# Fitting a nanobody to an excisionase-family DNA-binding protein

How does a binder grip a surface where oily side chains lie among polar groups and short loops? Covering nonpolar atoms is generally favorable, but burying a polar group costs energy unless it finds a new partner. That is the problem posed by this site on an excisionase-family DNA-binding protein from Acidimicrobiaceae. All structures and binding outcomes here are computed predictions, not measurements.

Target sequence: MPKDTNTTKYLLSVEEAAILLGIDRSTAYRSITDGTFPVRVLTIGRRKKVSRAALMRVLNGETPAVAS

Starting nanobody: QVQLVESGGGVVQPGRSLRLSCAASGSNFNYLIMGWYRQAPGKQRELVASIVPKGVYINYADSVKGRFTISRDNSKNTMYLQMNSLKPEDTAVYYCYADLIFRSKYNPNAPNDYWGQGTQVTVSS

This is the structural model for those sequences.
């Protein structure tokens, strides 16, 4: 089976975001509950999702641009 | 509060190697994105490399890819930059930085990054 080729994934699960941030799943969920998670968390139906683009800006050391 | 201390800078000839270290003290080393910035005279500070707490994601500036390797040893609270095949254009002050991945609850827009004093790297014949 070839590697999964979902080449444009705009939303990540909390678990996927935690892997990229280098923290465990329970820490990620706790920080979402505490309001300290580094990017906005979206609720879509029963699931929590994170914008891949927003997460990648944090991972790449970019300060989020605040359009004012 | 996080304190960062860099070491390993110096003067070397082109083509040689240096290894920078950044020791972190304070709380929450396992929740820091860490990395290196550099600033050459008359230039803006630029990102060189960054690494997430467990090392799963690493980012490099294009100008250093294939020559520099970032790593971290969480048991020693220390981050390293192995700089190989050094060029005169790598001459700069190298700053260790750390960015706490959790936002402040009561001031979520406050800066939550920390910086070392910098260590000079000079590549010259």
């Amino acid at each position: 089976m070839p590697k999964d080729t979902n080449t444009t994934k705009y939303l990540l699960s909390v678990e996927e975001a935690a892997i990229l941030l280098g923290i465990d799943r329970s820490t990620a969920y706790r920080s979402i509950t505490d309001g300290t998670f580094p990017v906005r968390v979206l609720t879509i139906g029963r699931r929590k999702k994170v914008s891949r683009a927003a997460l990648m800006r944090v991972l790449n050391g970019e300060t989020p641009a605040v359009a004012s | 509060q996080v304190q960062l201390v860099e070491s390993g800078g110096g003067v070397v000839q082109p083509g040689r190697s240096l290894r920078l270290s950044c020791a972190a003290s304070g709380s929450n080393f396992n929740y820091l994105i860490m990395g290196w910035y550099r600033q050459a005279p008359g230039k803006q500070r630029e990102l060189v490399a960054s690494i997430v707490p467990k090392g799963v994601y690493i980012n490099y500036a294009d100008s250093v890819k294939g020559r520099f390797t970032i790593s971290r040893d969480n048991s020693k609270n220390t981050m390293y930059l192995q700089m190989n095949s050094l060029k005169p254009e790598d001459t700069a002050v190298y700053y260790c930085y750390a960015d706490l991945i959790f936002r402040s609850k009561y001031n979520p827009n406050a800066p939550n990054d920390y910086w070392g004093q910098g260590t000079q790297v000079t590549v010259s014949s």

Residues are numbered sequentially along each chain, not by an antibody scheme. The nanobody's binding loops are CDR1, CDR2 and CDR3.

At the outset, the binder's Tyr31 in CDR1 rests against the target's Ile23 and Thr27. CDR2 covers the target's Ile19, Leu21, Gly22, Met56 and Leu59 and hydrogen-bonds to Asn60. CDR3 reaches the target's Ile23, Thr27, Ser31, Thr36 and Pro38. Each variant makes one swap in the current lead, which is initially this design.

## D99R

How does D99R, in CDR3, alter the way the binder recognises the target?

Result: Predicted recognition improves. Asp99 has no steady contact, whereas Arg99 lies against the target's Gly61 and hydrogen-bonds to the backbone of Glu62. Its longer reach and hydrogen-bond donors probably suit this loop. The binder's Phe102 also gains the target's Thr36, while its Val56 leaves Ile19. This variant becomes the current lead.

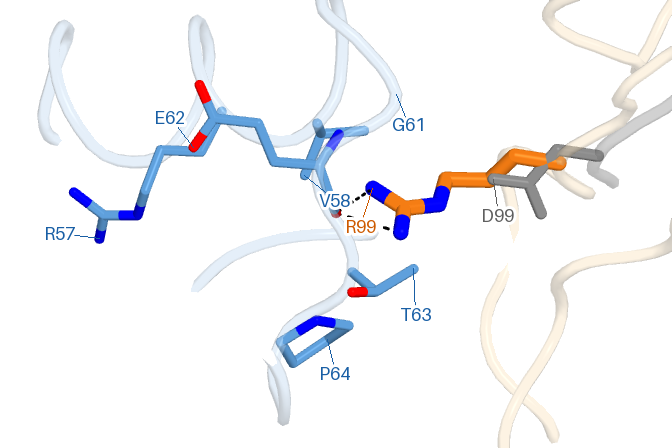
D99R near the target's Val58, Gly61 and Glu62, with the old side chain gray, the new one orange and target residues blue. In every panel, a dashed line is a polar contact in that particular model; a bond that most other predictions lack is treated as absent in the text.

## S50V

Does the S50V variant, altered in CDR2, hold on to the target more tightly?

Result: Seemingly yes, by prediction. Ser50 only grazes the target's Leu59 and Asn60, while Val50 settles against Asn60. A small branched side chain may fill the space beside this helix end better. Although the salt bridge from the binder's Lys54 to the target's Asp24 is lost, the swap is carried forward.

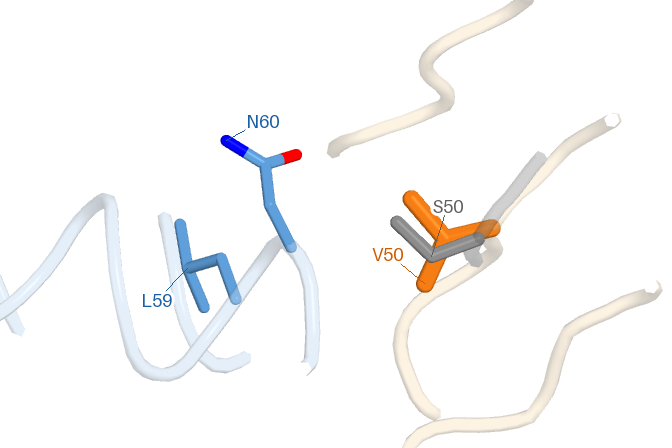
S50V beside the target's Leu59 and Asn60.

## D113N

What happens to binding if we go with D113N, in CDR3?

Result: It is predicted to improve. Asp113 has no steady contact, and Asn113 merely brushes the target's Thr63. The Lys54 bridge to the target's Asp24 returns, but the binder's Arg99 loses Gly61 and a hydrogen bond to the backbone of Val58, and its Ile101 leaves Leu21. These mixed changes do not clearly explain the gain, though shedding a negative charge may help. The current lead now carries D99R, S50V and D113N.

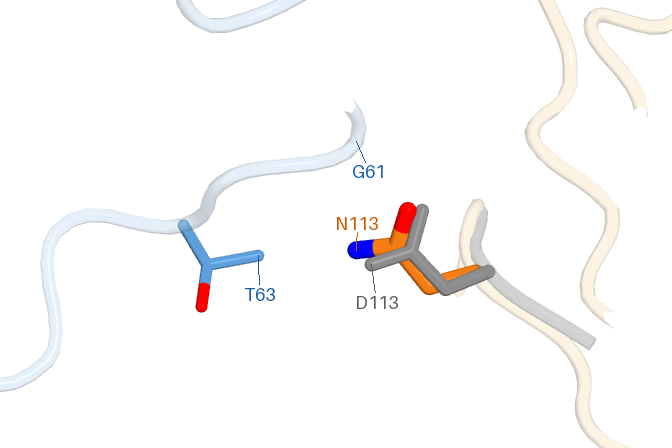
D113N near the target's Gly61 and Thr63.

## A110P

Does the A110P variant, altered in CDR3, retain, exceed or fall short of the current lead's binding?

Result: It falls short in the prediction. Neither alanine nor proline steadily touches the target, so contacts offer no explanation. Proline may restrict the loop's backbone unfavorably. Ala110 stays.

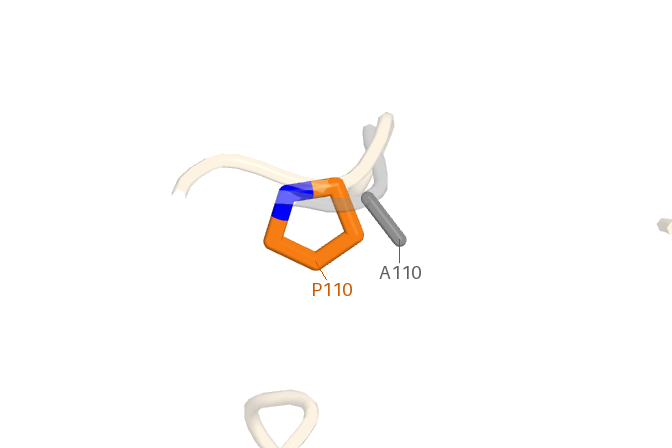
A110P, with no target residue close enough to draw.

## V50S

How does V50S, restoring the original CDR2 residue, alter recognition?

Result: Predicted recognition worsens. Ser50 hydrogen-bonds to the backbone of the target's Leu59 but gives up valine's fit against Asn60. The bond apparently does not repay that loss, perhaps because serine bonds just as readily to water. Val50 stays.

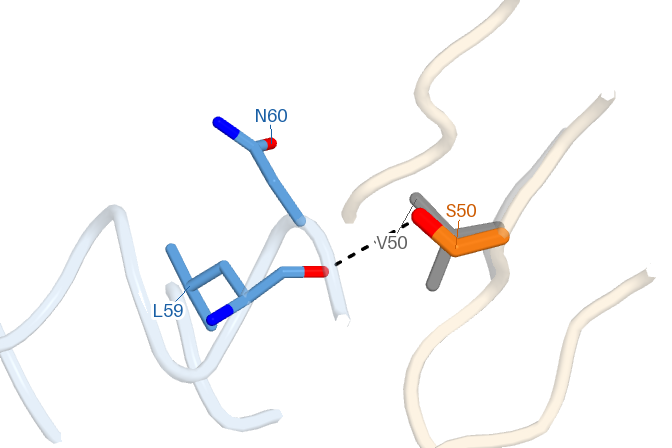
V50S next to the target's Leu59 and Asn60.

## L100S

Does the L100S variant, altered in CDR3, hold on more tightly?

Result: Seemingly not; its predicted grip loosens. Neither side chain steadily contacts the target, and the binder's Ile101 even gains the target's Leu21. The contacts leave the decline unexplained, but leucine may support the loop's own shape. Leu100 stays.

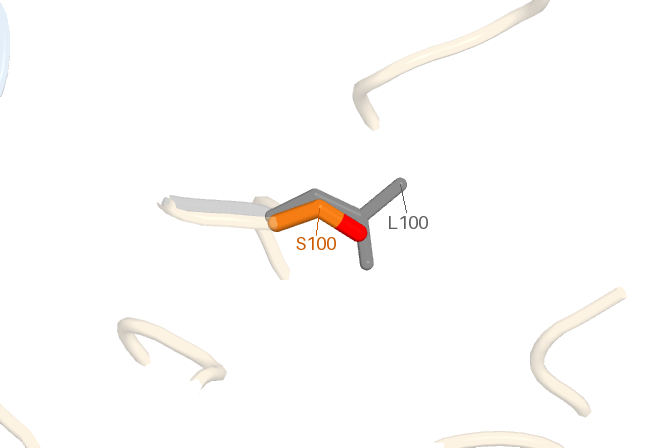
L100S, with no target residue within drawing range.

## R103P

What happens to binding if we go with R103P, in CDR3?

Result: Predicted binding gets weaker. Arg103 lies against the target's Thr36 and Pro38 and makes a backbone-to-backbone hydrogen bond with Thr36. Pro103 still touches Thr36 but loses that bond and Pro38, and the Lys54 bridge to the target's Asp24 goes too. Proline lacks a backbone NH and constrains the chain, either of which could spoil the pairing. Arg103 stays.

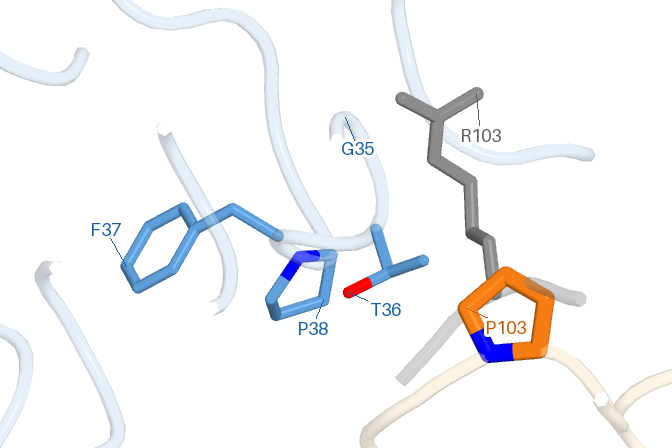
R103P alongside the target's Thr36, Phe37 and Pro38.

## S104D

Does the S104D variant, altered in CDR3, retain, exceed or fall short of the current lead's binding?

Result: It roughly retains it in the model. Ser104 has no steady contact and Asp104 only skims the target's Thr36, so the new charge probably remains in water. With no clear gain, Ser104 stays.

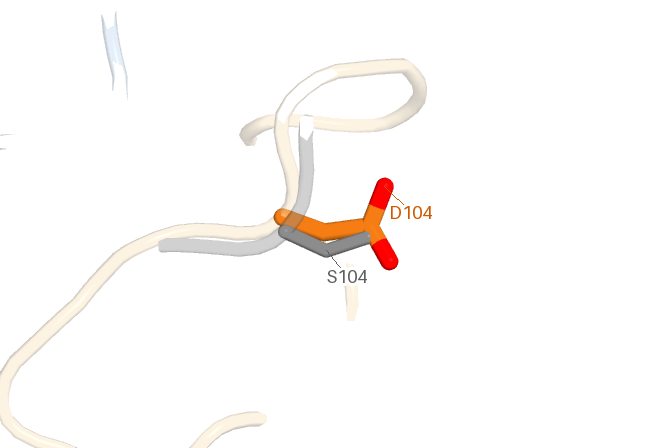
S104D, with no target residue near enough to show.

## R99K

How does R99K alter the way CDR3 recognises the target?

Result: Predicted recognition worsens. In the current lead, Arg99 rests against the target's Val58. Lys99 does the same, and the binder's Trp115 gains the target's Pro64, so contacts do not explain the drop. Positive charge alone seems insufficient; arginine's length and broad, flat tip may matter. Arg99 stays.

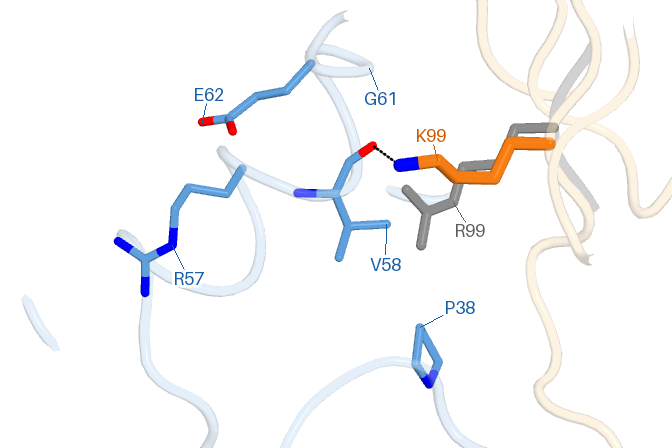
R99K among the target's Pro38, Val58, Gly61 and Glu62.

## I101F

Does the I101F variant, altered in CDR3, hold on more tightly?

Result: Seemingly not; its predicted grip loosens greatly. Ile101 sits against the target's Pro38, while Phe101 also reaches Leu21 and Ile23. The binder's Lys105 gains the target's Asp34, but its Lys54 loses the Asp24 bridge and its Tyr97 leaves Gly61. The ring may be too bulky for this nonpolar patch, disturbing the fit elsewhere. Ile101 stays.

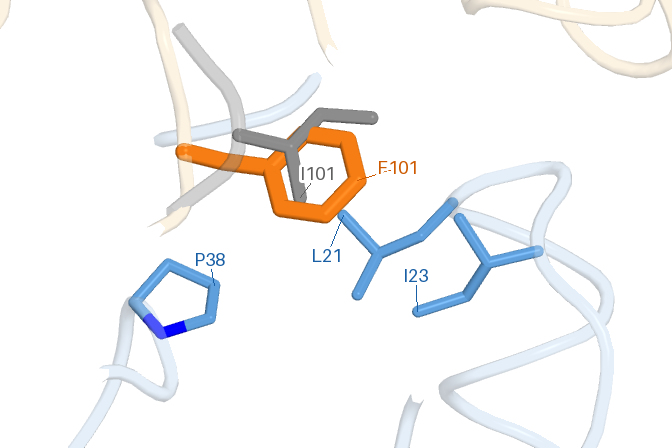
I101F facing the target's Leu21, Ile23 and Pro38.

## F102H

What happens to binding if we go with F102H, in CDR3?

Result: Predicted binding gets much weaker. Phe102 spans the target's Ile23, Thr27, Ser31 and Thr36. His102 keeps Thr27, meets Arg30 and hydrogen-bonds to Ser31, but abandons Ile23 and Thr36. The whole binder shifts, separating its Tyr31, Ile33 and Tyr97 from the target's Ile23, Val58 and Gly61, respectively. The larger, nonpolar ring probably acts as an anchor. Phe102 stays.

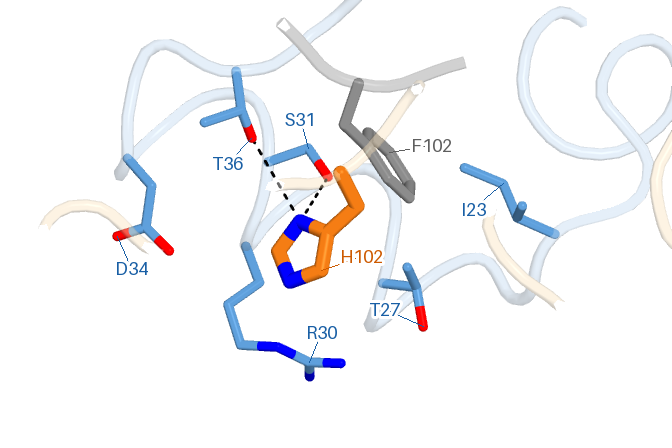
F102H near the target's Ile23, Thr27, Arg30, Ser31 and Thr36.

## R99E

Does the R99E variant, altered in CDR3, retain, exceed or fall short of the current lead's binding?

Result: It is predicted to fall far short. Glu99 still meets the target's Val58, but the binder's Tyr57 loses its hydrogen bond to Asn60 and its Ile101 leaves Pro38. A negative charge plausibly sits poorly near the target's Glu62 and backbone oxygens, consistent with the earlier gain from replacing aspartate. Arg99 stays.

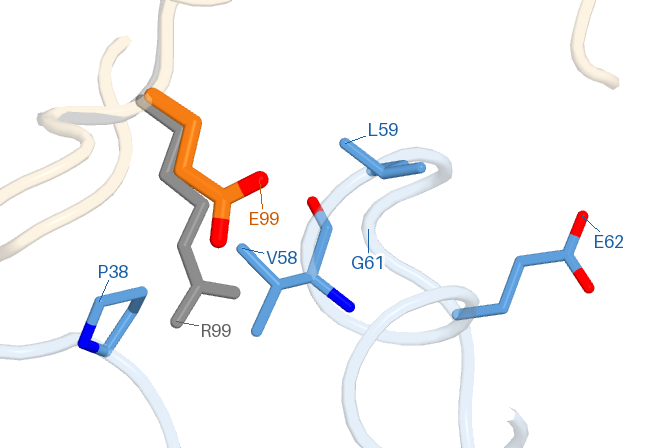
R99E near the target's Val58, Gly61 and Glu62.

## V50F

How does V50F alter the way CDR2 recognises the target?

Result: Predicted recognition worsens sharply. Both residues lie against the target's Asn60, so the contacts alone do not say why. Taken with the serine results, this suggests a space that valine fills and phenylalanine crowds. Val50 stays.

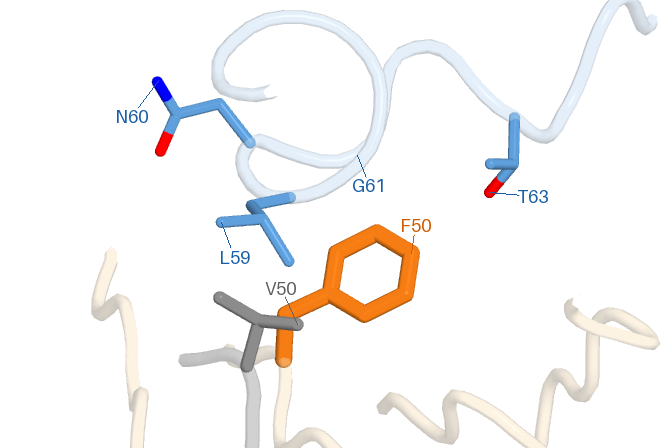
V50F beside the target's Leu59, Asn60 and Gly61.

## V52R

Does the V52R variant, altered in CDR2, hold on more tightly?

Result: Seemingly not; its predicted grip is far looser. Val52 nestles against the target's Leu21, whereas Arg52 meets Leu59 instead. The binder's Tyr31 leaves the target's Thr27, its Lys54 loses the Asp24 bridge, and its Asn59 no longer bonds to Asn60. A long, charged side chain probably cannot fit this leucine-lined spot. Val52 stays.

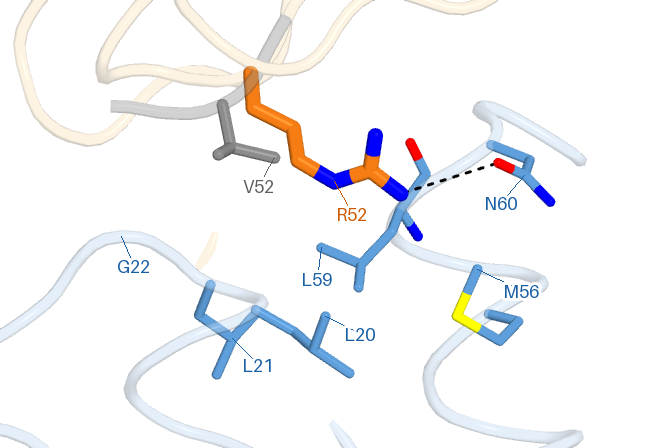
V52R among the target's Leu21, Gly22, Leu59 and Asn60.

## I101T

What happens to binding if we go with I101T, in CDR3?

Result: Predicted binding gets weaker. Thr101 touches the target's Leu21 in place of Pro38. The binder's Ile33 leaves the target's Val58, and the Lys54 bridge to Asp24 breaks. Threonine branches like isoleucine but is smaller and polar, so it likely fills this greasy patch less well. Ile101 stays.

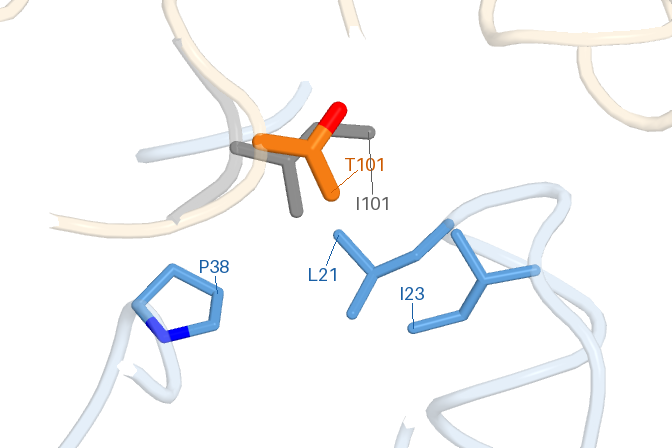
I101T near the target's Leu21, Ile23 and Pro38.

## V52F

Does the V52F variant, altered in CDR2, retain, exceed or fall short of the current lead's binding?

Result: It falls far short in the model. Like arginine, Phe52 trades the target's Leu21 for Leu59. The binder's Ile33 and Tyr57 lose the target's Val58 and Leu59, respectively, and its Asn59 stops bonding to Asn60. Since charged and nonpolar replacements both fare badly, size is the likely shared problem. Val52 stays.

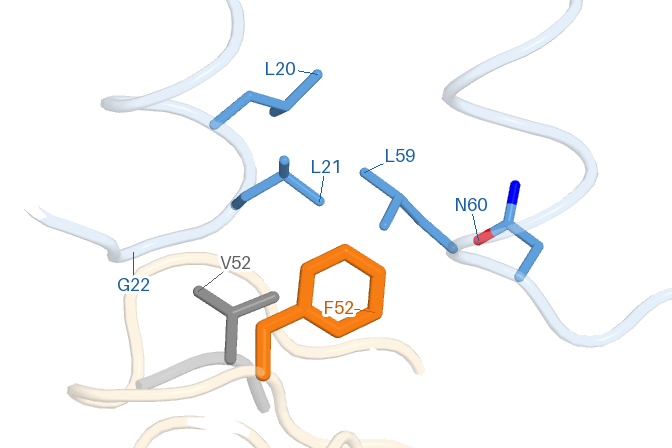
V52F beside the target's Leu21, Leu59 and Asn60.

## R99V

How does R99V, in CDR3, alter recognition?

Result: Predicted recognition worsens greatly. Val99 loses the target's Val58 and only grazes Pro38 and Pro64. The binder's Leu47 gains the target's Asn60, and its Pro53 and Ile101 gain Ile23, but its Tyr31, Ile33 and Tyr97 lose Ile23, Val58 and Gly61, respectively. Valine appears to lack both the reach and the charge that suit this position. Arg99 stays.

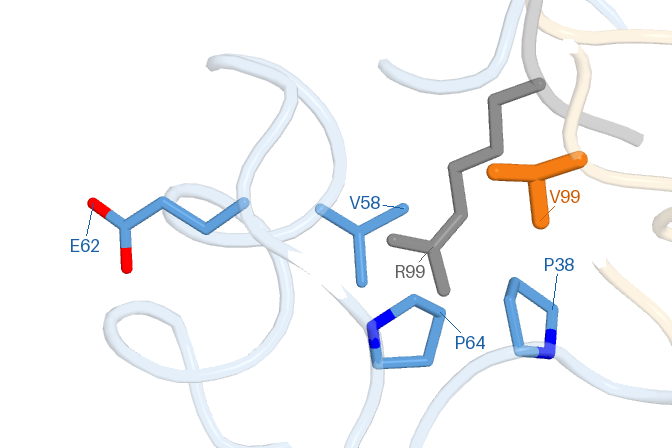
R99V near the target's Pro38, Val58 and Pro64.

## I101Y

Does the I101Y variant, altered in CDR3, hold on more tightly?

Result: Seemingly not; its predicted grip loosens a great deal. Tyr101 lies against the target's Leu21 and Ile23 and hydrogen-bonds to the Leu21 backbone, while the Pro38 contact passes to the binder's Phe102. As with phenylalanine, added contacts bring no benefit, suggesting that a ring is too large here. Ile101 stays.

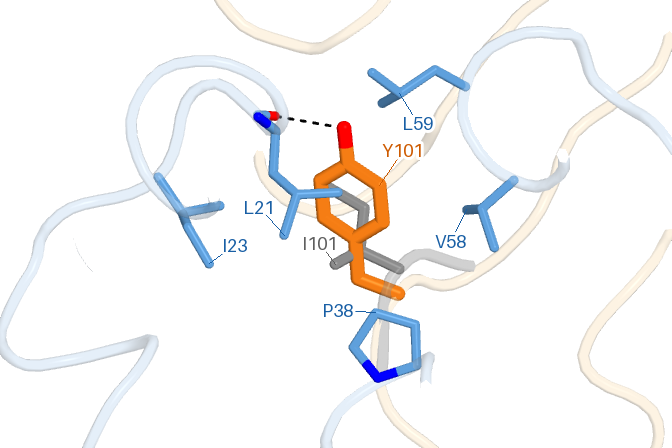
I101Y facing the target's Leu21, Ile23 and Pro38.

## The overall best design

The best design combines D99R, S50V and D113N. It is predicted to bind far better than the start, though its modelled interface is only moderately confident.

Final nanobody: QVQLVESGGGVVQPGRSLRLSCAASGSNFNYLIMGWYRQAPGKQRELVAVIVPKGVYINYADSVKGRFTISRDNSKNTMYLQMNSLKPEDTAVYYCYARLIFRSKYNPNAPNNYWGQGTQVTVSS

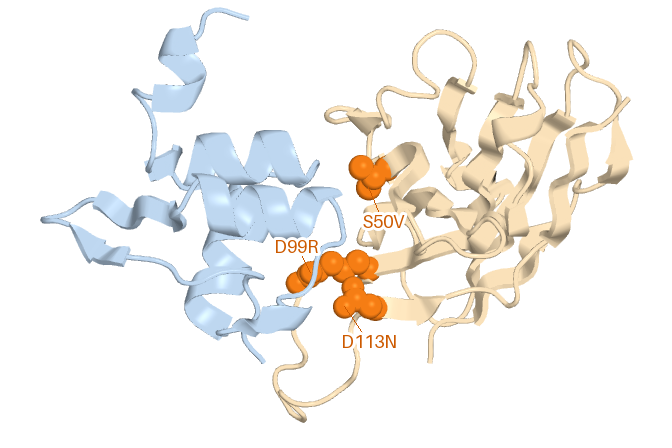
The whole final complex, with the target pale blue, the binder pale orange and side chains that differ from the start as orange spheres.

## What does this target want from a binder?

The predictions favor nonpolar side chains of closely matched size: phenylalanine at binder position 102 across the target's Ile23, Thr27, Ser31 and Thr36, isoleucine at 101 against Pro38, and valines at 52 against Leu21 and at 50 against Asn60. They also favor arginine at 99 beside the target's Val58, a backbone at 103 able to pair with Thr36, and asparagine over aspartate at 113.

Around these, the binder's Tyr31 covers the target's Ile23 and Thr27, its Tyr57 and Asn59 bond to Asn60, and its Lys54 pairs with Asp24, although no swap tests these residues directly.

The predictions disfavor bulky residues at binder positions 50, 52 and 101, small polar ones at 50 and 101, histidine at 102, and acidic, shorter or uncharged replacements at 99. Proline at 103 or 110 and serine at 100 also fare worse, even though 100 and 110 make no steady target contact. Here, a new hydrogen bond or extra contact is not expected to make up for a poorer fit.